User: A leucine sits on a strand of this target, just past two aspartates at the end of a helix. The target is an Immunity protein 35 domain-containing protein, and the design is a 63-residue minibinder.

Target: MTTRDDGGLSQAIAQFHSIVEMVSALRKAENNRDDDATDKARQAIEDDALSVEVRTGWFNPYSRDADRAPAEYCILLCTGGPAVRIVGNLSEHCEPESAVIEYQDWFKPWTRWIPGNSHNVESILLDYARIFHFGE

Starting design: SRRDYYRVMEFMKNSSNPGFQFAYDFISKNGFEGDSRESLIRKLAKIFPDTKDLAQAVKVVEQ

Structure prediction before any mutation:
């Protein structure tokens, strides 16, 4: 299957490479304290995603003060055939605190993909994800 | 631009191609009205797996 139709993995690689370029531009602009370049890099990221969604975590349905705050996020990077997304957890302040790339081939469940060093990958994905708004 | 957006959306809505119908439904839900032409084209490339369909949609945007 993947040897004949590895479109999902191929797209995950392409999307991650694009994210690396955008985050590199953002980090460079911020390090140089270049406000115009920083604004442009942030806008490029904001325009990159197809959609952003959140969902609540588990909560006690018997509590009068049940917390329905967002707990998880999903950033869709491509769809229409193979699909690629970033998913992760949100802090109590609705900030991304984890990030992983997943891809989905035809008729298959979402598959996690970790390109090489997972610490560096997650740091890059988090810098990307933090540009978006997931709540307060 | 909004003009680019509505032109390609009308094209996709009126097409019998299932790929364009999927893209129409997805984009209607996610609201790309404010995108620049370049941003809209980039997003269309992320939605269409078939390069012929993408080329056709881009031609409509650029008219």
């Amino acid at each position: 299957m993947t040897t004949r139709d590895d479109g999902g993995l191929s797209q995950a690689i392409a999307q991650f490479h694009s994210i690396v370029e955008m985050v590199s531009a953002l980090r460079k602009a911020e390090n140089n304290r270049d406000d115009d370049a920083t604004d442009k890099a942030r806008q490029a990221i904001e325009d990159d995603a197809l959609s952003v969604e959140v969902r609540t975590g588990w909560f006690n349905p018997y509590s009068r003060d049940a917390d329905r705050a967002p707990a998880e996020y999903c950033i869709l990077l491509c769809t229409g055939g193979p699909a690629v997304r970033i998913v992760g957890n949100l802090s109590e302040h609705c900030e991304p605190e984890s990030a992983v790339i997943e891809y989905q081939d035809w008729f298959k469940p979402w598959t996690r993909w970790i390109p090489g060093n997972s610490h560096n990958v997650e740091s890059i994905l988090l810098d990307y994800a933090r540009i978006f708004h997931f709540g307060e | 631009s909004r003009r680019d957006y509505y032109r390609v959306m009308e094209f996709m809505k009126n097409s019998s191609n299932p790929g364009f119908q999927f893209a129409y439904d997805f984009i209607s839900k996610n609201g790309f009205e404010g995108d620049s032409r370049e941003s809209l084209i980039r997003k269309l490339a992320k939605i269409f797996p078939d390069t012929k369909d993408l080329a056709q949609a881009v031609k409509v945007v650029e008219q």

How should I read the comparisons?

Model: All the structures and binding effects here are computed predictions, and none is a measurement. Each mutant carries one edit to the binder and is compared with the baseline, the best design so far.

User: What does Arg42Gly do in the binder's third helix?

Model: The starting design has no reliable placement on the target, so Arg42 has no contacts to describe. The mutant is predicted to bind more weakly, and the edit is dropped. Its placement is also uncertain, so contacts cannot explain the result, though glycine may destabilize the helix.

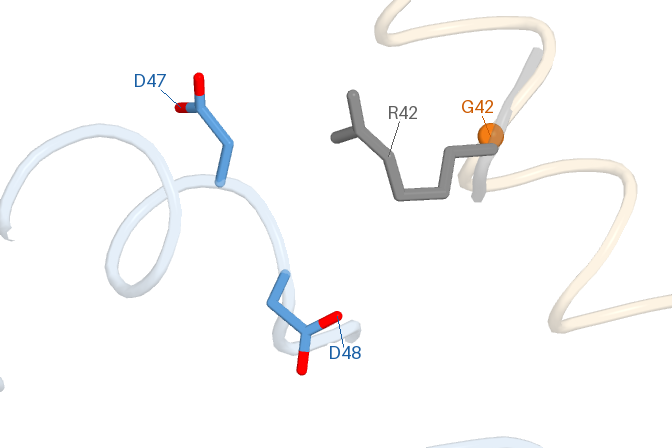
Arg42Gly, with the old side chain in gray, the new residue in orange, and target Asp47 and Asp48 in blue. Throughout, dashed lines are the polar contacts of just the one model drawn; only those that persist from model to model count as bonds in the text.

User: And Phe32Tyr, in the loop after the second helix?

Model: The partners of Phe32 are likewise unknown. The modelled interaction gets stronger, and this mutant becomes the baseline. The binder now has a defined position, with Tyr32 resting against target Leu50 and hydrogen bonding to its backbone. Tyrosine keeps the aromatic ring and adds a hydroxyl, which plausibly anchors the loop to the strand.

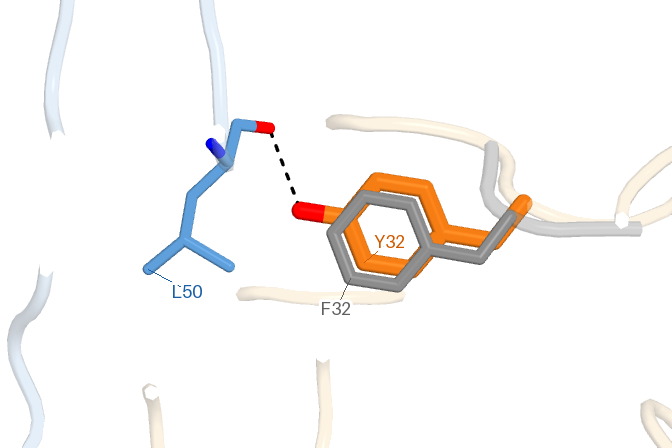
Phe32Tyr beside target Leu50.

User: What about Asn30Gly, in the second helix?

Model: Asn30 only grazes target Leu50 and Ser51. Predicted affinity decreases sharply, so asparagine stays. The mutant has no dependable binding position. Such light contacts hardly account for that, and the cause may be a more flexible helix leading into the Tyr32 loop.

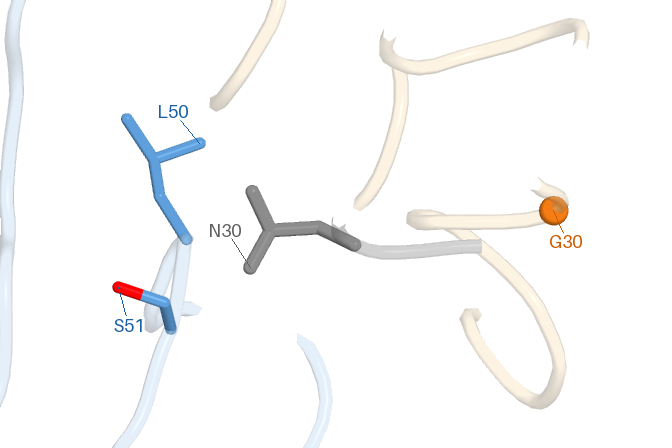
Asn30Gly laid onto the baseline's pose, with target Leu50 and Ser51.

User: How does Ser39Tyr fare, in the third helix?

Model: Ser39 lies against target Asp47. The mutant is predicted to bind much more weakly and is set aside. Its contacts cannot be assigned with confidence, but a large aromatic ring may not fit where the small serine meets the target.

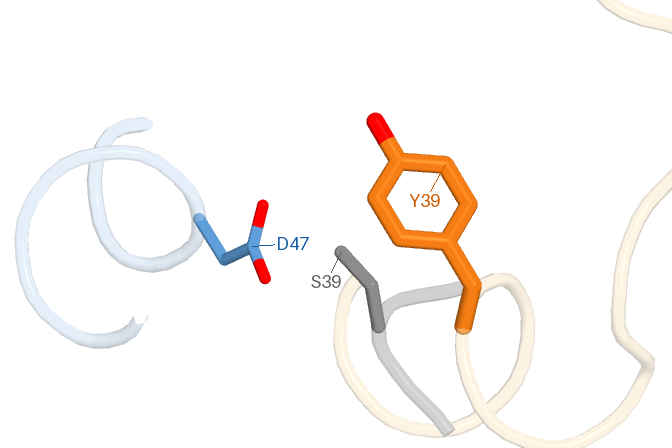
Ser39Tyr next to target Asp47.

User: Further along that helix, what happens with Lys46Arg?

Model: Lys46 forms a salt bridge with target Asp48 and lies against Asp48, Leu50 and Cys78. It also hydrogen bonds to the target's Gln15 and Leu77 backbone, while its own backbone bonds to that of Thr79. With arginine the modelled interaction gets far weaker, and the baseline stands. No clear pose remains. Since the positive charge is preserved, the likely problem is fitting arginine's longer, broader side chain among these partners.

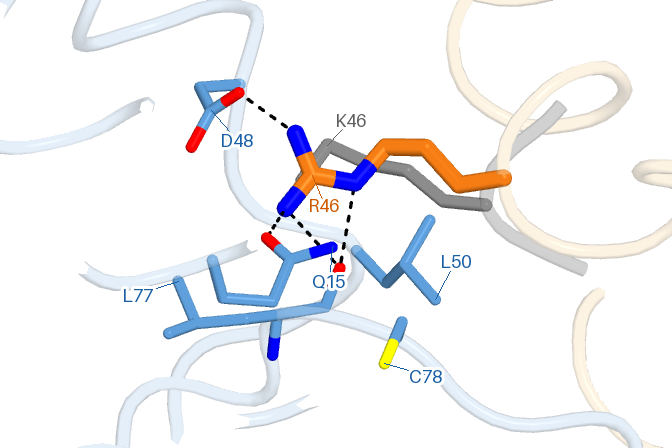
Lys46Arg among target Gln15, Asp48, Leu50, Leu77 and Cys78.

User: And Lys43Glu, one turn earlier?

Model: Lys43 leans on target Leu50. There is a large decrease in predicted affinity, so lysine is kept. The mutant cannot be placed reliably. Glutamate would bring a negative charge toward target Asp47 and Asp48, and it offers less hydrocarbon to cover the leucine; either could contribute.

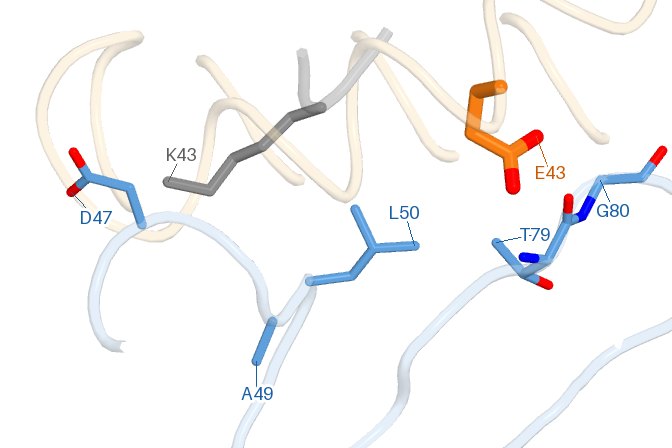
Lys43Glu laid onto the baseline's pose, with target Asp47, Ala49, Leu50, Thr79 and Gly80.

User: What does Ile47Thr do?

Model: Ile47, also in the third helix, sits against target Leu50. The mutant is predicted to bind far more weakly and is not carried forward. Its position on the target is unresolved. Threonine is branched like isoleucine but smaller and polar, so it probably makes a poor partner for the nonpolar leucine.

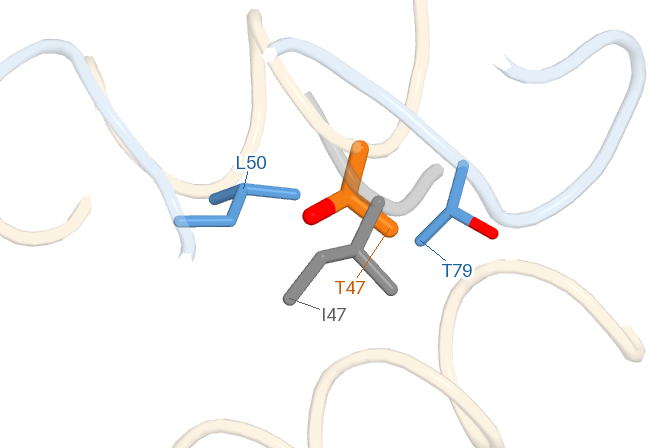
Ile47Thr with target Leu50 and Thr79.

User: How about Lys46Asn?

Model: This replaces the lysine that reaches target Asp48, Gln15 and the Leu77 backbone. Predicted affinity decreases steeply, leaving the baseline as it is. No trustworthy pose emerges. Asparagine can form hydrogen bonds, but it is neutral and presumably too short to reach the same partners.

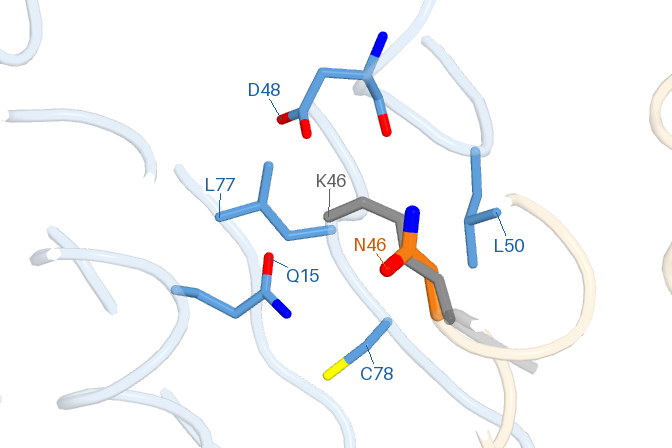
Lys46Asn overlaid on the baseline's pose, with target Gln15, Asp48, Leu50, Leu77 and Cys78.

User: And Lys46Val?

Model: Alongside its polar contacts, Lys46 touches target Leu50 and Cys78. The modelled interaction gets much weaker with valine, so lysine remains. Again the binder has no settled position. Valine cannot form the salt bridge or side-chain hydrogen bonds, and its nonpolar surface apparently does not compensate.

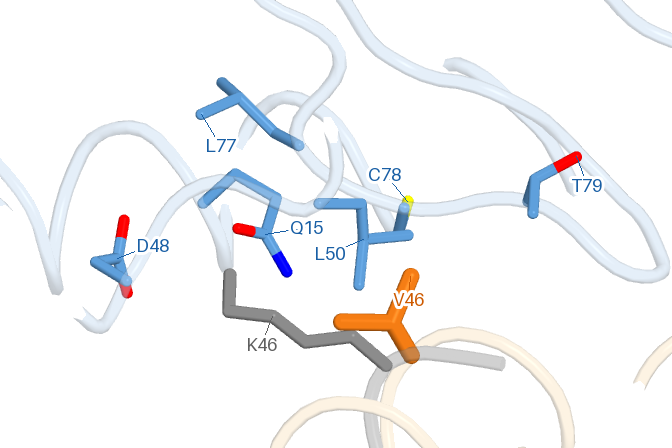
Lys46Val overlaid on the baseline's pose, with target Gln15, Asp48, Leu50, Leu77, Cys78 and Thr79.

User: What happens with Ser39Val?

Model: Ser39 is the small polar residue against target Asp47. This mutant is predicted to bind much more tightly and becomes the baseline, carrying Tyr32 with it. Val39 still touches Asp47, and binder Asp35 now lies near that same aspartate, normally an unfavorable pairing of like charges. Valine may fill the space better than serine without the bulk of tyrosine, though the contacts alone do not explain so large a gain.

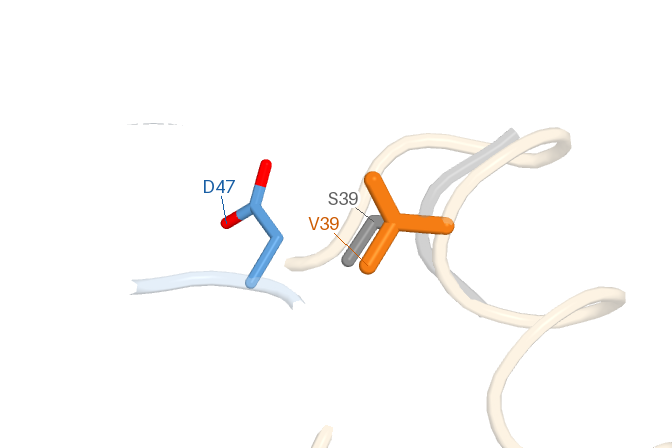
Ser39Val next to target Asp47.

User: What about Phe48Leu, in the loop after the third helix?

Model: Binder Phe48 makes no consistent contact with the target. Predicted affinity increases, and the edit joins the baseline. Leu48 has no lasting contact either, but binder Ile47 now meets target Thr79, while Tyr32 keeps its hydrogen bond and loses its packing against target Leu50. The benefit seems indirect, perhaps from a shift in how the end of the helix sits.

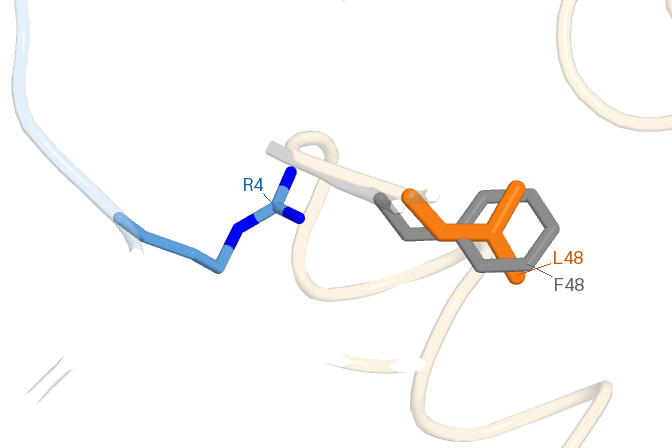
Phe48Leu shown with target Arg4.

User: And Thr51Pro, in the fourth helix?

Model: Binder Thr51 just brushes target Arg4. Predicted affinity is essentially unchanged, so the baseline keeps threonine. Proline has no regular partner on the target, which suggests that the light touch on Arg4 contributes little.

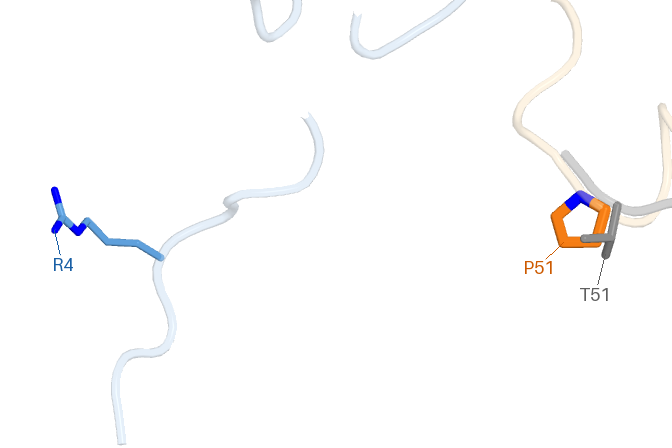
Thr51Pro shown with target Arg4.

User: How does Asn30Leu compare?

Model: Asn30 still lies at the fringe of target Leu50 and Ser51. Here the modelled interaction gets far weaker, and the edit is discarded. Leu30 only skims Leu50. Binder Lys46 gains packing against target Asp48, but Tyr32 loses its hydrogen bond to the Leu50 backbone and Ile47 loses contact with target Thr79. Taken with the glycine mutant, this suggests that asparagine supports a local shape that positions other residues.

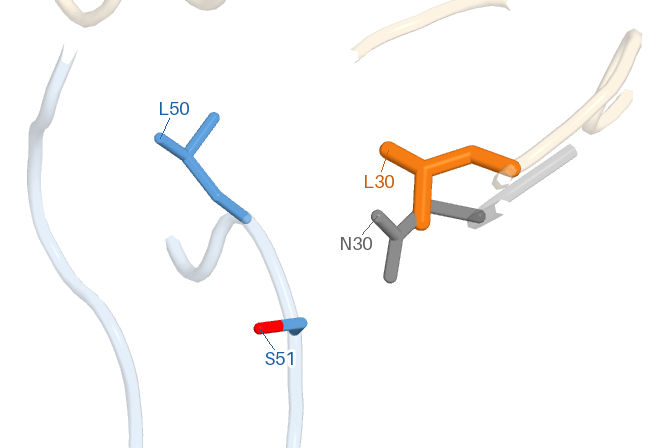
Asn30Leu with target Leu50 and Ser51.

User: What does Ala45Gln do in the third helix?

Model: Ala45 has no persistent contact with the target. The mutant is predicted to bind about as tightly as the baseline, which is retained. Gln45 finds no stable partner either, so this position probably points away from the interface.

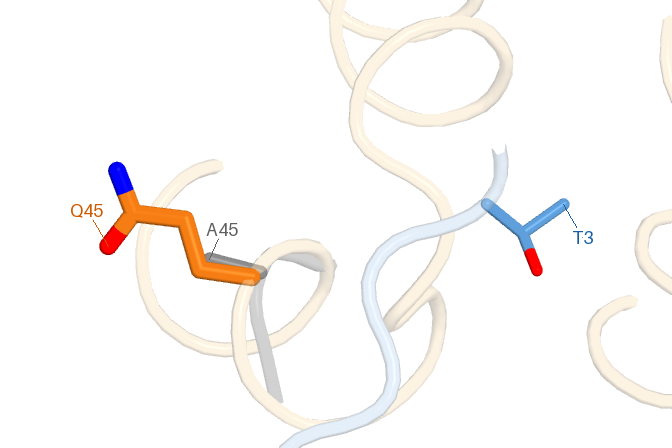
Ala45Gln shown with target Thr3.

User: And Phe26Trp, in the second helix?

Model: Phe26 nestles against target Leu50, Leu76 and Thr79. Predicted affinity decreases greatly, so phenylalanine stays. Trp26 keeps Leu76 and Thr79 but trades Leu50 for target Ser51. Elsewhere, binder Tyr32 and Lys46 gain packing against target Leu50 and Asp48, respectively. The larger ring probably fits this nonpolar patch poorly, and the added contacts do not appear to make up for it.

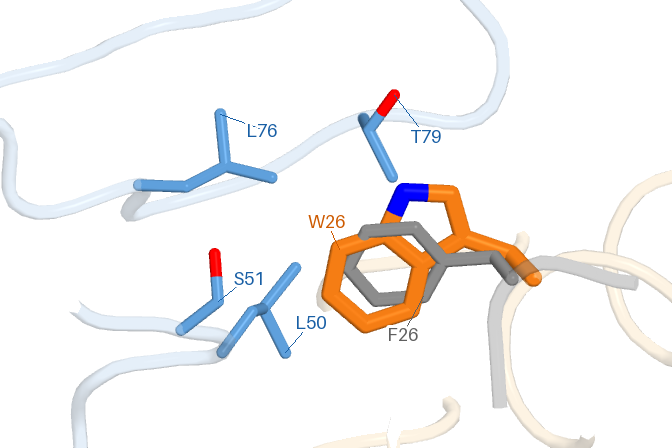
Phe26Trp with target Leu50, Ser51, Leu76 and Thr79.

User: What about Phe26Tyr?

Model: This adds a hydroxyl to the ring that covers target Leu50, Leu76 and Thr79. The mutant is predicted to bind much more weakly, and the baseline holds. Tyr26 retains those contacts and even adds a hydrogen bond to target Ser51, so the contacts do not explain the loss. Stripping water from the hydroxyl, or making room for it, may cost more than the bond returns.

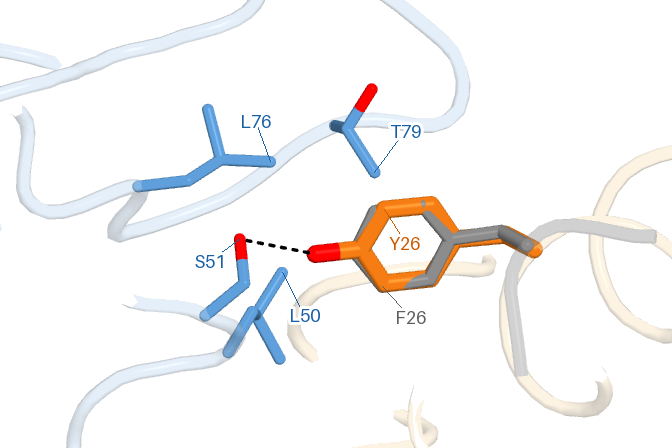
Phe26Tyr with target Leu50, Ser51, Leu76 and Thr79.

User: How does Lys46Ala fare?

Model: In the current baseline, Lys46 forms a salt bridge with target Asp48 and a hydrogen bond to its backbone. It also touches target Leu50 and Cys78 and bonds backbone to backbone with Thr79. The modelled interaction gets much weaker, so the edit is left out. Ala46 preserves the Leu50, Cys78 and Thr79 contacts but loses the links to Asp48. That points to lysine's charged tip as a major contributor, and the arginine mutant suggests that its shape matters too.

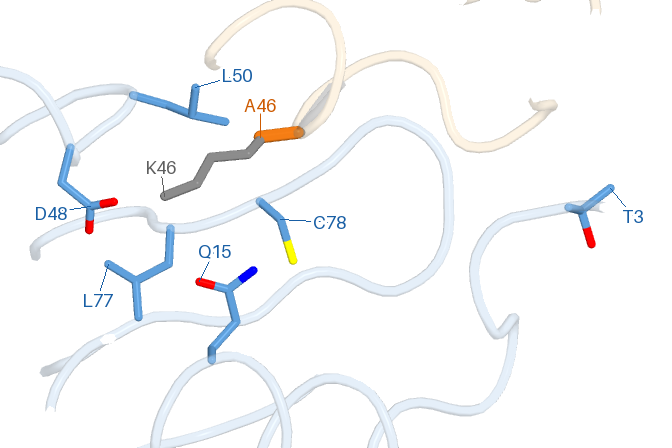
Lys46Ala with target Thr3, Gln15, Asp48, Leu50, Leu77 and Cys78.

User: And Leu48Lys?

Model: Binder Leu48 has no sustained contact with the target. Predicted affinity decreases by a wide margin, and leucine is kept. Lys48 makes no sustained contact either, but its neighbor Pro49 no longer rests on target Gly80. Both leucine and phenylalanine are nonpolar, so a charge here may disturb the packing that holds this loop in place.

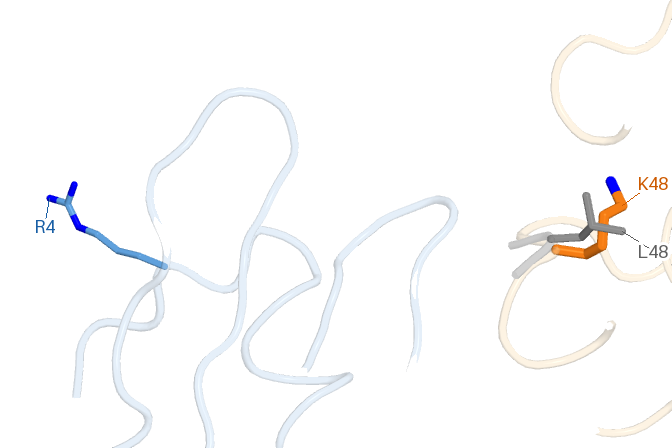
Leu48Lys shown with target Arg4.

User: Which design comes out best overall?

Model: The one combining Phe32Tyr, Ser39Val and Phe48Leu. It is predicted to bind far more tightly than the starting design, and its interface is modelled with confidence.

Final design: SRRDYYRVMEFMKNSSNPGFQFAYDFISKNGYEGDSREVLIRKLAKILPDTKDLAQAVKVVEQ

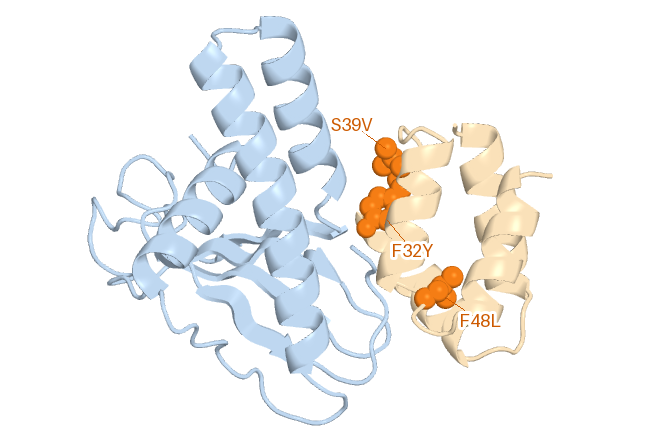
The whole final complex, with the target in pale blue, the binder in pale orange, and the side chains of Tyr32, Val39 and Leu48 as orange spheres.

User: So what does this target want from a binder?

Model: The predictions favor close nonpolar packing around target Leu50, with well-placed polar contacts beside it. Binder Phe26 and Ile47 cover that leucine together with Lys43 and Lys46, while Tyr32 hydrogen bonds to its backbone. Lysine is preferred at position 46 over every alternative tried, probably for its charge and its fit against target Asp48. At target Asp47, the favored partners are a compact valine at binder position 39 and the positively charged Lys43. Binder Phe22 and Pro49 extend the interface over the target's Thr79 and Gly80 loop, although no mutant tests them.

Residues with little direct contact count as well: the predictions favor asparagine at binder position 30 and leucine at 48, whereas positions 45 and 51 tolerate the edits tried. They argue against a larger or more polar ring at 26, a bulky ring at 39, a negative charge at 43, a small polar residue at 47, lysine at 48, and glycine at helical positions 30 and 42.